# Substitutions in a nanobody against bacterial ribonuclease 3

The target is bacterial ribonuclease 3: MVKTLPKLEKLFKNNELFTLALTHRSYLNEHSEVKESNERVEFLGDAILSFIVSRYLYLKYPDKPEGQLTLFRTKLVQTATLGKLAKELLIGDQLYLSKGEETNGGRSNVALLANSYEAVLGALLLDQGLEACERFVTETLLSRAEELLEESPVDAKSELQEKVQAGGLPSPLYETVAAQGPDHAKIFTVVVKVEGKVLGEGKGRSKQEAEQKAAAAGLSGTN

The starting nanobody, numbered sequentially along its chain: QVQLQESGGGLVQPGGSLRLSCAASGSISDILDMGWYRQPPGKQREWVATIVSYMNPRYADSVKGRFAISRDNAKNTVYLQMNDLKPEDTAVYYCNAYRNNGLSWGQGTQVTVSS

The predicted pose of the binder on its target:
């Protein structure tokens, strides 16, 4: 059963900060009385989000090297993740947008929603302090951290290497078998092999992305 | 800060069940994030299950449908019910608790699934 997320309005004591967090810059074009958009509180929110997530990962994974912690953080705070959270929080419905921005789908725009999640966090810091921000991030994002990291392995290459080493096998080898398309939109195809046997195949917009997808396919036991 | 103690581990045959307990030295009602992890022989510690206040429990894919995490704030205890156990579930099981000022780990309890 899905838990009901908190209503954003109830998290704030200062209603002006709540309104600011939801005020997209397009709104200013049609409302001369409004002097500030949410861009500066978004800047602050980005910093606070990074801190809270980094501290959580540092404490949760004392045996993971810095490189893996960085990949985990990227997965947890990437635009797609934050945009999904913002949709669940109904941020889109509460945004102050120009009529043009609304007509162009601004209330469901993933990047705009992700930025608004950070803006809400930055405004919450100013209104209620760091402890409130940590509770908010824990309830909305960190509660899913382990599931998000397992569902789409951030470092599938490292996981596959550990699996094959546990089985007494040599390290996986990655081969690029195709690179198609124009230079700015190339799609790479990579296979991963152990002892000459293909364990998986992946495609991506970079060799690194394709390698990670090939490793993920090998972990699931698919060709 | 809060001290955690796991119990309930042991030797069990494949297909069997165990219930692990994680007793806290103080109140857990204000702890937001509690979970179970395990360390299989020769491997790194891996996530098993998480329970957060006001949230549905979440599980690693390898244990979904077989394990259930729950918490009893009145007894200051978190549980892991493990059903349909398999040899690959053999590990030292740890609980943890995340609070604003840090993360607490238990000392672990051994679970061995062997015929």
């Amino acid at each position: 059963m899905v838990k009901t997320l908190p209503k954003l309005e109830k998290l704030f004591k200062n209603n002006e900060l709540f309104t600011l967090a939801l005020t997209h810059r397009s709104y200013l074009n049609e409302h001369s009385e409004v002097k500030e958009s949410n861009e500066r509180v978004e800047f602050l929110g980005d910093a606070i989000l990074s801190f809270i997530v980094s501290r959580y990962l540092y404490l949760k994974y004392p045996d993971k090297p810095e490189g893996q912690l960085t990949l985990f953080r990227t997965k947890l705070v990437q635009t797609a993740t934050l945009g999904k959270l913002a949709k669940e929080l109904l941020i889109g419905d509460q945004l102050y947008l120009s009529k043009g921005e609304e007509t162009n789908g601004g209330r469901s725009n993933v990047a705009l929603l992700a930025n608004s999640y950070e803006a809400v966090l930055g405004a919450l810091l100013l209104d209620q302090g760091l402890e409130a921000c940590e509770r908010f991030v824990t309830e909305t994002l960190l509660s899913r951290a382990e599931e998000l990291l397992e569902e789409s392995p951030v470092d599938a290459k490292s996981e596959l290497q550990e699996k094959v080493q546990a089985g007494g096998l040599p390290s996986p080898l990655y081969e690029t078998v195709a690179a198609q398309g124009p230079d700015h939109a190339k799609i790479f195809t990579v296979v991963v092999k152990v002892e000459g046997k293909v364990l998986g195949e992946g495609k991506g917009r970079s060799k690194q992305e394709a390698e990670q997808k090939a490793a993920a396919a090998g972990l699931s036991g698919t060709n | 800060q809060v001290q955690l103690q796991e119990s309930g581990g042991g030797l069990v045959q494949p297909g069997g069940s165990l219930r692990l307990s994680c007793a806290a030295s103080g109140s857990i009602s204000d702890i937001l994030d509690m979970g179970w992890y395990r360390q299989p022989p020769g491997k790194q510690r891996e996530w098993v299950a998480t329970i957060v206040s006001y949230m549905n429990p979440r599980y690693a894919d390898s244990v979904k449908g077989r394990f259930a995490i729950s918490r009893d704030n009145a007894k200051n205890t978190v549980y892991l019910q493990m059903n349909d156990l398999k040899p690959e579930d053999t590990a030292v099981y740890y609980c943890n608790a995340y609070r604003n000022n840090g993360l607490s780990w238990g000392q672990g309890t051994q679970v061995t699934v062997s015929s």

Every structure and binding effect described here is predicted by computation, not measured.

## Trial 1: N56->D and G102->P

With N56->D in CDR2 and G102->P in CDR3, the variant comes out behind the starting design in the prediction. One substitution adds a negative charge and the other stiffens the backbone. Neither design can be placed reliably on the target, so contacts cannot explain the difference. The starting design remains the incumbent, the best so far.

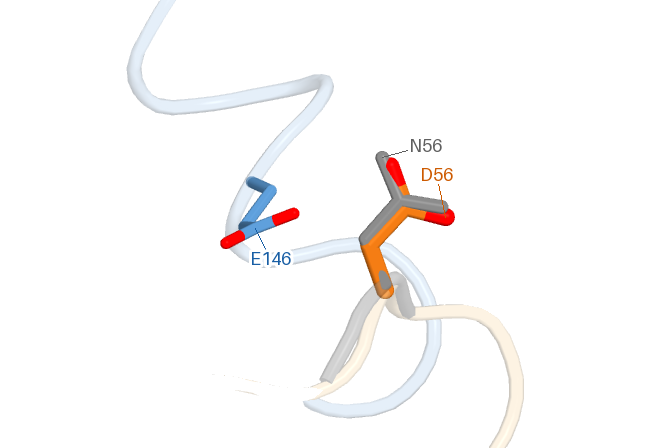
N56->D near target E146, with the old binder overlaid on the new pose and the old side chain in gray, the new in orange and target residues in blue. Throughout, dashed lines are the polar contacts of just the one model drawn; the discussion ignores those that don't recur across predictions.

## Trial 2: R58->W and N96->G

Combining R58->W in CDR2 with N96->G in CDR3 sends computed binding down. A positive charge gives way to a bulky aromatic ring, and a polar side chain disappears. The binding mode is again uncertain before and after, leaving no contacts to interpret. Both substitutions are dropped.

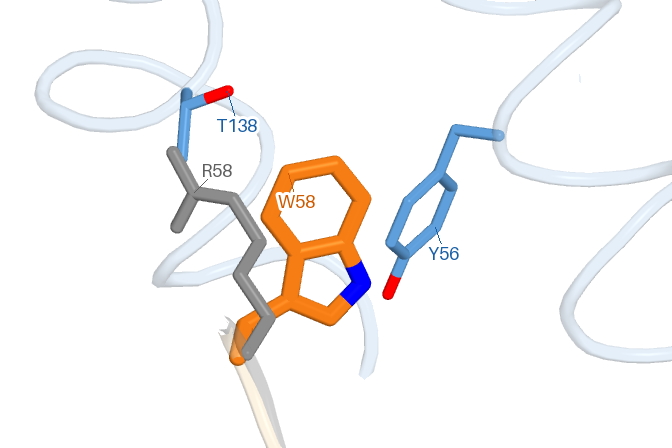
R58->W with target Y56 and T138, the old binder overlaid on the new pose.

## Trial 3: M55->D

M55->D in CDR2 improves predicted binding and gives a new incumbent. The nanobody now settles into a defined position, although its D55 makes no lasting contact with the target. The benefit may be indirect, perhaps through the shape or charge of the loop.

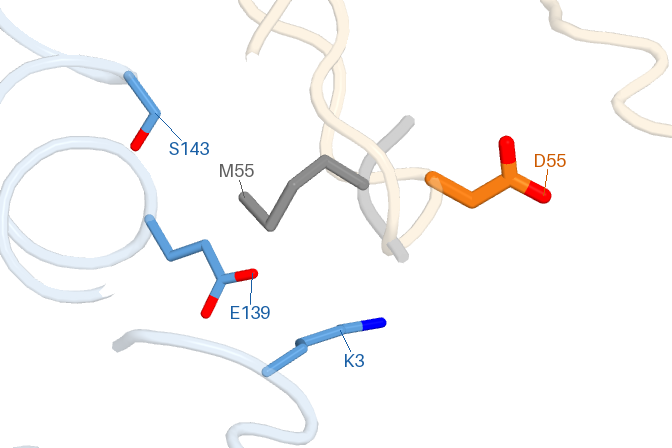
M55->D with target K3, E139 and S143.

## Trial 4: Y54->H and N96->G

The variant carrying Y54->H in CDR2 and N96->G in CDR3 ranks far lower. In the incumbent, binder Y54 lies against target E139, and binder N96 grazes target K60. The variant has no dependable placement. Both side chains shrink, which may remove support from a fragile interface. N96->G has now appeared in two losing pairs, but neither isolates its effect.

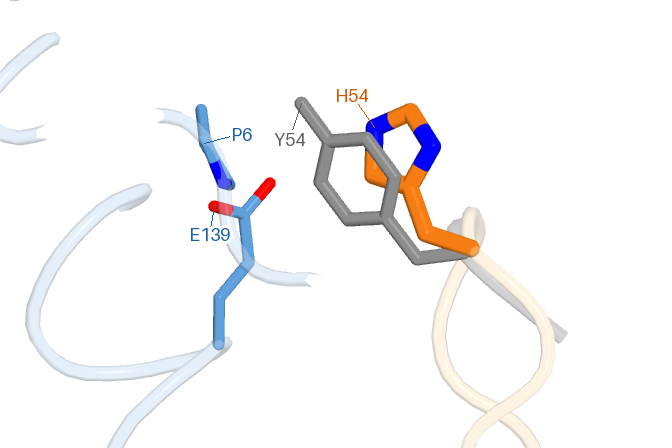
Y54->H with target P6 and E139, the variant overlaid on the earlier design's pose.

## Trial 5: I31->V and V52->E

Predicted binding is sharply reduced by I31->V in CDR1 together with V52->E in CDR2. Binder I31 has no persistent partner, whereas binder V52 rests against target S143. After the change, the position of the nanobody becomes uncertain. Glutamate at 52 is the likelier cause, since it replaces a compact nonpolar contact with a negative charge near target E139. That remains an inference, and the pair is discarded.

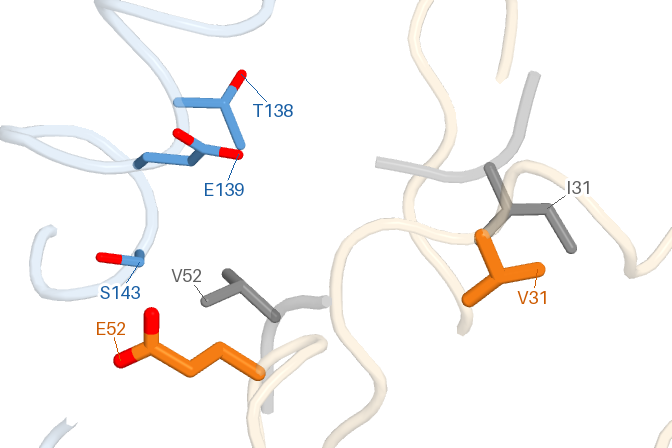
V52->E and I31->V with target T138, E139 and S143.

## Trial 6: D30->S and L103->E

D30->S in CDR1 and L103->E in CDR3 put the variant far behind in the prediction. Binder D30 sits close to the like charge of target E131, so removing it might have been expected to help. Binder L103, however, nestles against target L59 and K60, and the variant loses its defined binding mode. Glutamate could in principle pair with the lysine, but it is a poor replacement for leucine against a nonpolar surface. The incumbent stands.

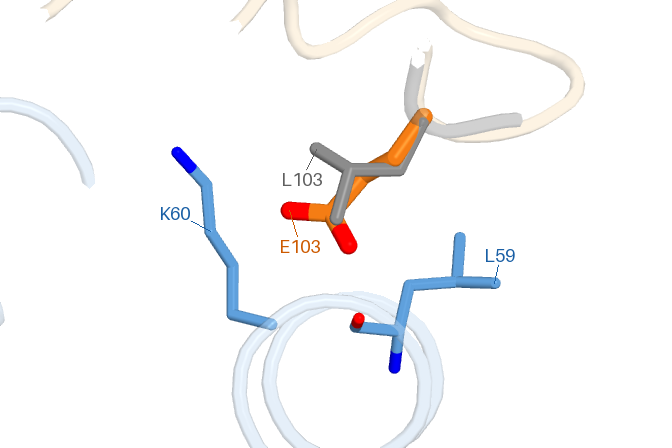
L103->E with target L59 and K60, the variant overlaid on the earlier design's pose.

## Trial 7: L32->Y and Y98->V

Computed binding goes down steeply with L32->Y in CDR1 and Y98->V in CDR3. In the incumbent, binder L32 leans on target R135, while binder Y98 covers target Y56 and L59. The variant cannot be positioned with confidence. Tyrosine may be too bulky at 32, valine may be too short at 98, or both. Neither is kept.

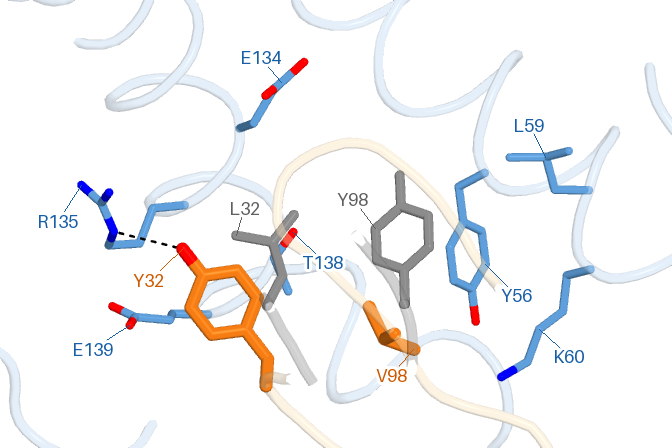
Y98->V and L32->Y with target Y56, L59, K60, E134, R135, T138 and E139.

## Trial 8: L32->I and L103->K

The pair L32->I and L103->K also ranks far lower and is dropped. Binder L32 previously met target R135, and binder L103 met target L59 and K60, but the new complex is too uncertain to yield contacts. Variants with either charge at 103 have now fared badly, which suggests that this position needs a hydrophobic side chain. Each carries a second substitution, though, and isoleucine, which branches closer to the backbone, may itself fit poorly at 32.

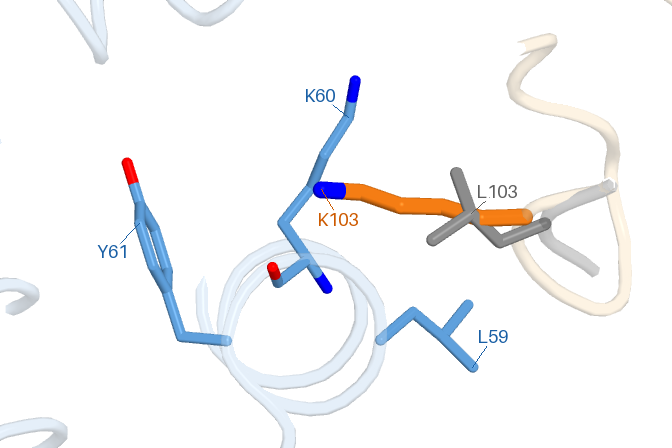
L103->K with target L59, K60 and Y61, the variant overlaid on the earlier design's pose.

## Trial 9: S29->A

S29->A in CDR1 leaves predicted binding essentially unchanged. The serine has no regular contact with the target, and the alanine only brushes target R135. Losing a hydroxyl at the edge of the interface appears to matter little, and the incumbent keeps S29.

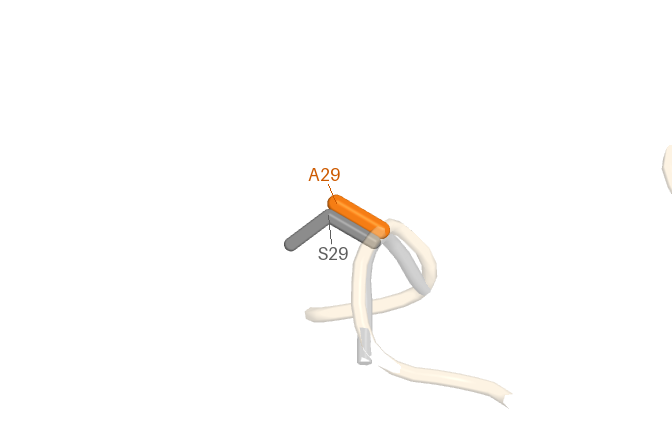
S29->A, with no target residue near enough to draw.

## Trial 10: Y98->L

With Y98->L in CDR3, the variant ranks about level with the incumbent. Leucine lies against target Y56 and L59 just as tyrosine does, so an aromatic ring seems unnecessary here. Elsewhere, binder N100 gains a hydrogen bond to target E134, while binder R58 loses its contact with target E147. The substitution is not carried forward.

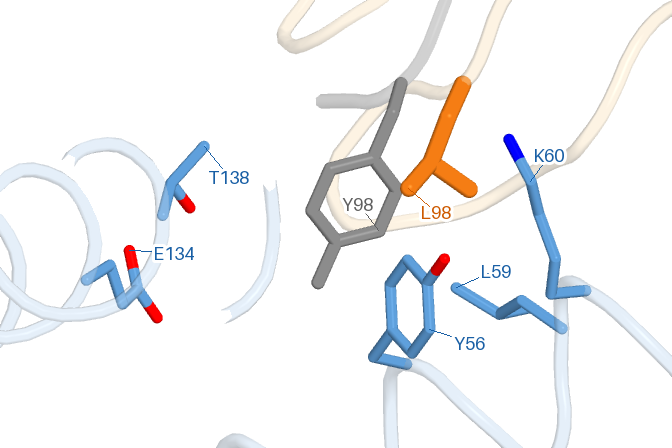
Y98->L with target Y56, L59, K60, E134 and T138.

## Trial 11: P57->I

P57->I in CDR2 comes out far ahead in the prediction and becomes part of the incumbent. Neither residue at 57 engages the target consistently, but the neighboring contacts shift. Binder N56 now hydrogen-bonds to target S143 and to the backbone of target E139. Binder V52 comes to rest against E139, while binder Y54 leaves it.

Proline restricts the backbone, so replacing it plausibly lets CDR2 fit the target helix more closely. A residue can shape an interface without being part of it.

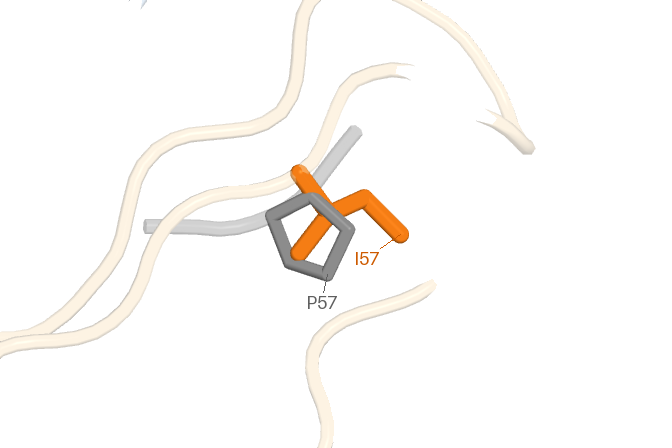
P57->I, with no target residue close enough to show.

## Trial 12: Y98->F and N101->Q

Two CDR3 substitutions, Y98->F and N101->Q, make no real difference to computed binding. Phenylalanine keeps the tyrosine's contact with target Y56 and also reaches target L59, while glutamine gives up the asparagine's faint touch on L59.

Binder W47 gains contact with target E150, and binder D55 hydrogen-bonds to target T4. Binder N100 trades its backbone hydrogen bond to target R55 for one through its side chain. Meanwhile, binder L32 and V52 lose contact with target R135 and E139, respectively. The gains and losses seem to cancel, and the incumbent stays.

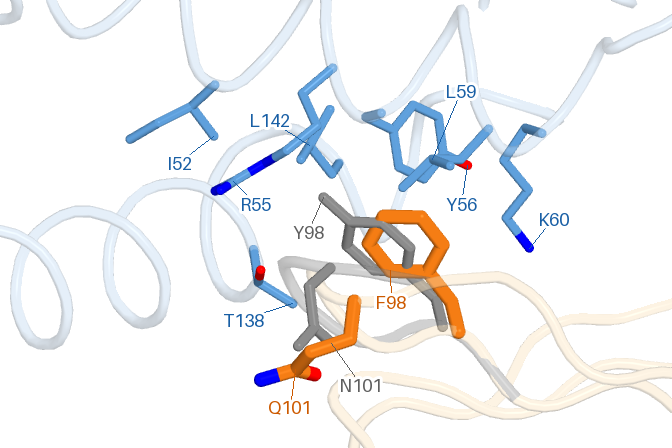
Y98->F and N101->Q with target I52, R55, Y56, L59, K60, T138 and L142.

## Trial 13: D30->S

On its own, D30->S leaves the ranking about where it was and is not adopted. In this incumbent, neither aspartate nor serine at 30 holds a contact with the target. This points toward L103->E as the damaging substitution in trial 6, although that trial used an earlier incumbent.

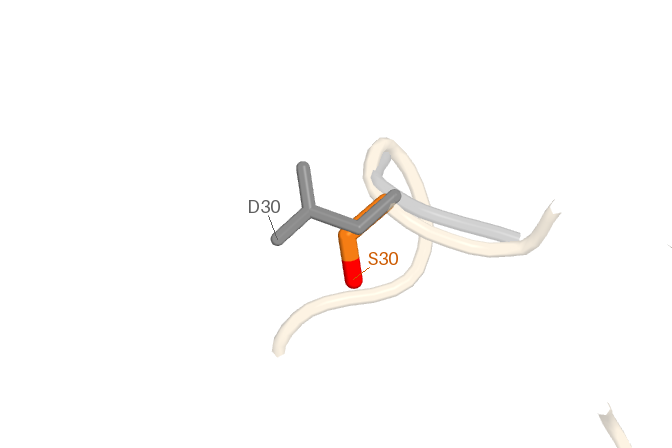
D30->S, with no target residue within drawing range.

## Trial 14: Y98->R and N100->F

Computed binding goes up with Y98->R and N100->F in CDR3, and both enter the incumbent. Arginine preserves the tyrosine's contact with target Y56 while adding a salt bridge to target E134 and a hydrogen bond to target T138. Its long stem and charged tip suit a site where an aromatic ring adjoins an acidic residue.

At binder position 100, phenylalanine retains the backbone hydrogen bond to target R55. It gives up the asparagine's hydrogen bond to E134 and its packing against R55, and lies against target E131 and E134. Binder N96 and N101 also gain hydrogen bonds, to target K60 and R55 respectively. R98 may take over as the polar partner of E134, but the credit belongs to the pair.

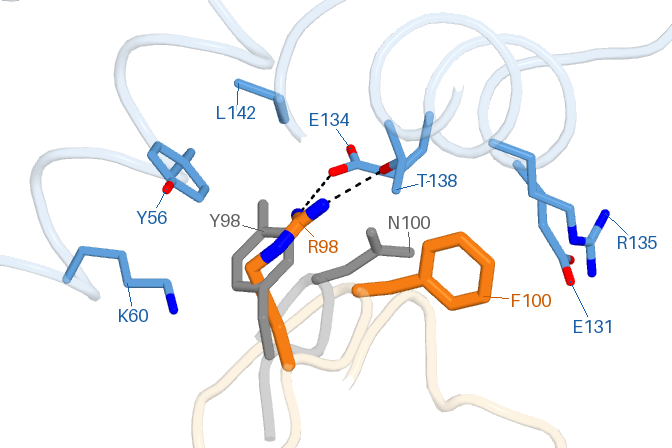
Y98->R and N100->F with target Y56, K60, E131, E134, R135, T138 and L142.

## Trial 15: L32->M

Predicted binding holds steady after L32->M in CDR1. Methionine rests against target E134 and R135 as leucine does, and the backbone of binder I31 gains a hydrogen bond to R135. A flexible nonpolar chain of similar size appears to serve equally well, and the incumbent retains L32.

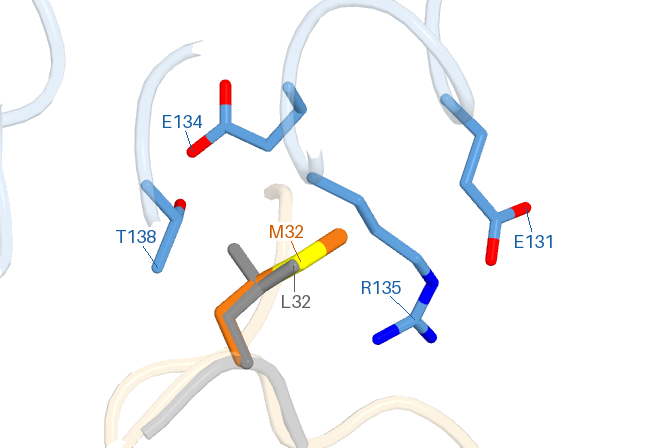
L32->M with target E131, E134, R135 and T138.

## Trial 16: Y54->E and G102->S

The variant with Y54->E in CDR2 and G102->S in CDR3 ranks higher and replaces the incumbent. Binder position 54 makes no stable target contact as either residue, and position 102 only skims target L59 before and after. The hydrogen bond from binder N96 to target K60 is lost. These contacts do not account for the gain, and neither substitution is tested alone.

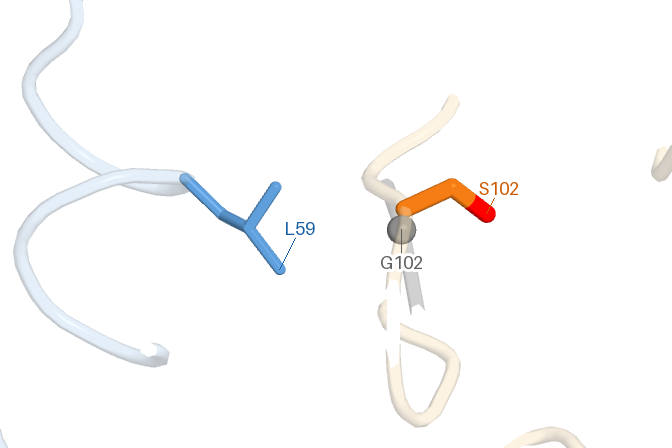
G102->S with target L59.

## The final design

The best design overall is that of trial 16: QVQLQESGGGLVQPGGSLRLSCAASGSISDILDMGWYRQPPGKQREWVATIVSEDNIRYADSVKGRFAISRDNAKNTVYLQMNDLKPEDTAVYYCNARRFNSLSWGQGTQVTVSS

It carries Y54->E, M55->D, P57->I, Y98->R, N100->F and G102->S. It comes out far ahead of the starting design in the prediction, and its interface is modelled with confidence.

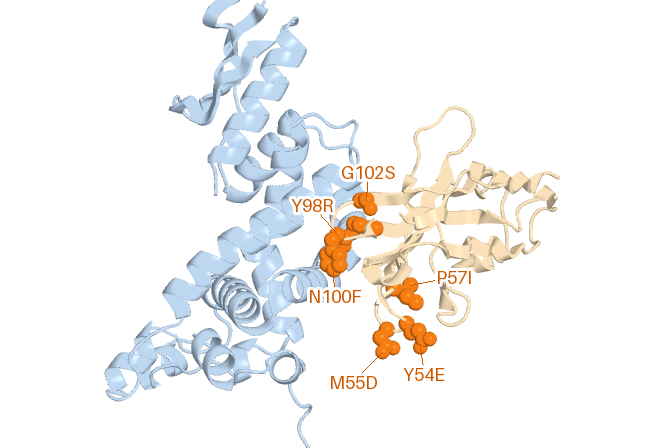
The whole final complex, with the target in pale blue, the binder in pale orange and side chains that differ from the start as orange spheres.

## What this target wants from a binder

The predictions favor a binder that covers a helical surface rich in glutamates, with a nonpolar patch around target Y56 and L59. In CDR3, they favor a hydrophobic residue such as L103 against target L59 and K60. Leucine, phenylalanine and tyrosine perform similarly at binder position 98, but the best design uses arginine, which reaches target Y56, E134 and T138. Beside it, binder F100 covers target E131 and E134, and its backbone joins binder N101 in hydrogen bonding to target R55. In CDR1, leucine or methionine at 32 suits target E134 and R135.

In CDR2, the predictions favor compact, nonpolar V52 against target T138, E139 and S143, with N56 hydrogen bonding to the latter two. Acidic residues at binder positions 54 and 55 and isoleucine at 57 accompany the gains, apparently indirectly.

Binder R58 forms a salt bridge with target E147, despite lying against the like-charged target R144. The framework contributes too: binder K64 also pairs with E147, Y37 hydrogen-bonds to target K60 and E146, and W47 spreads across target E146, E147 and E150. These framework residues are never varied, so their importance is inferred from the structure alone.

The clearest thing to avoid is proline at binder position 57. The predictions also argue against a charge at 103, glutamate at 52, tyrosine or isoleucine at 32, valine at 98 and glycine at 96, though each of these appears only alongside another substitution.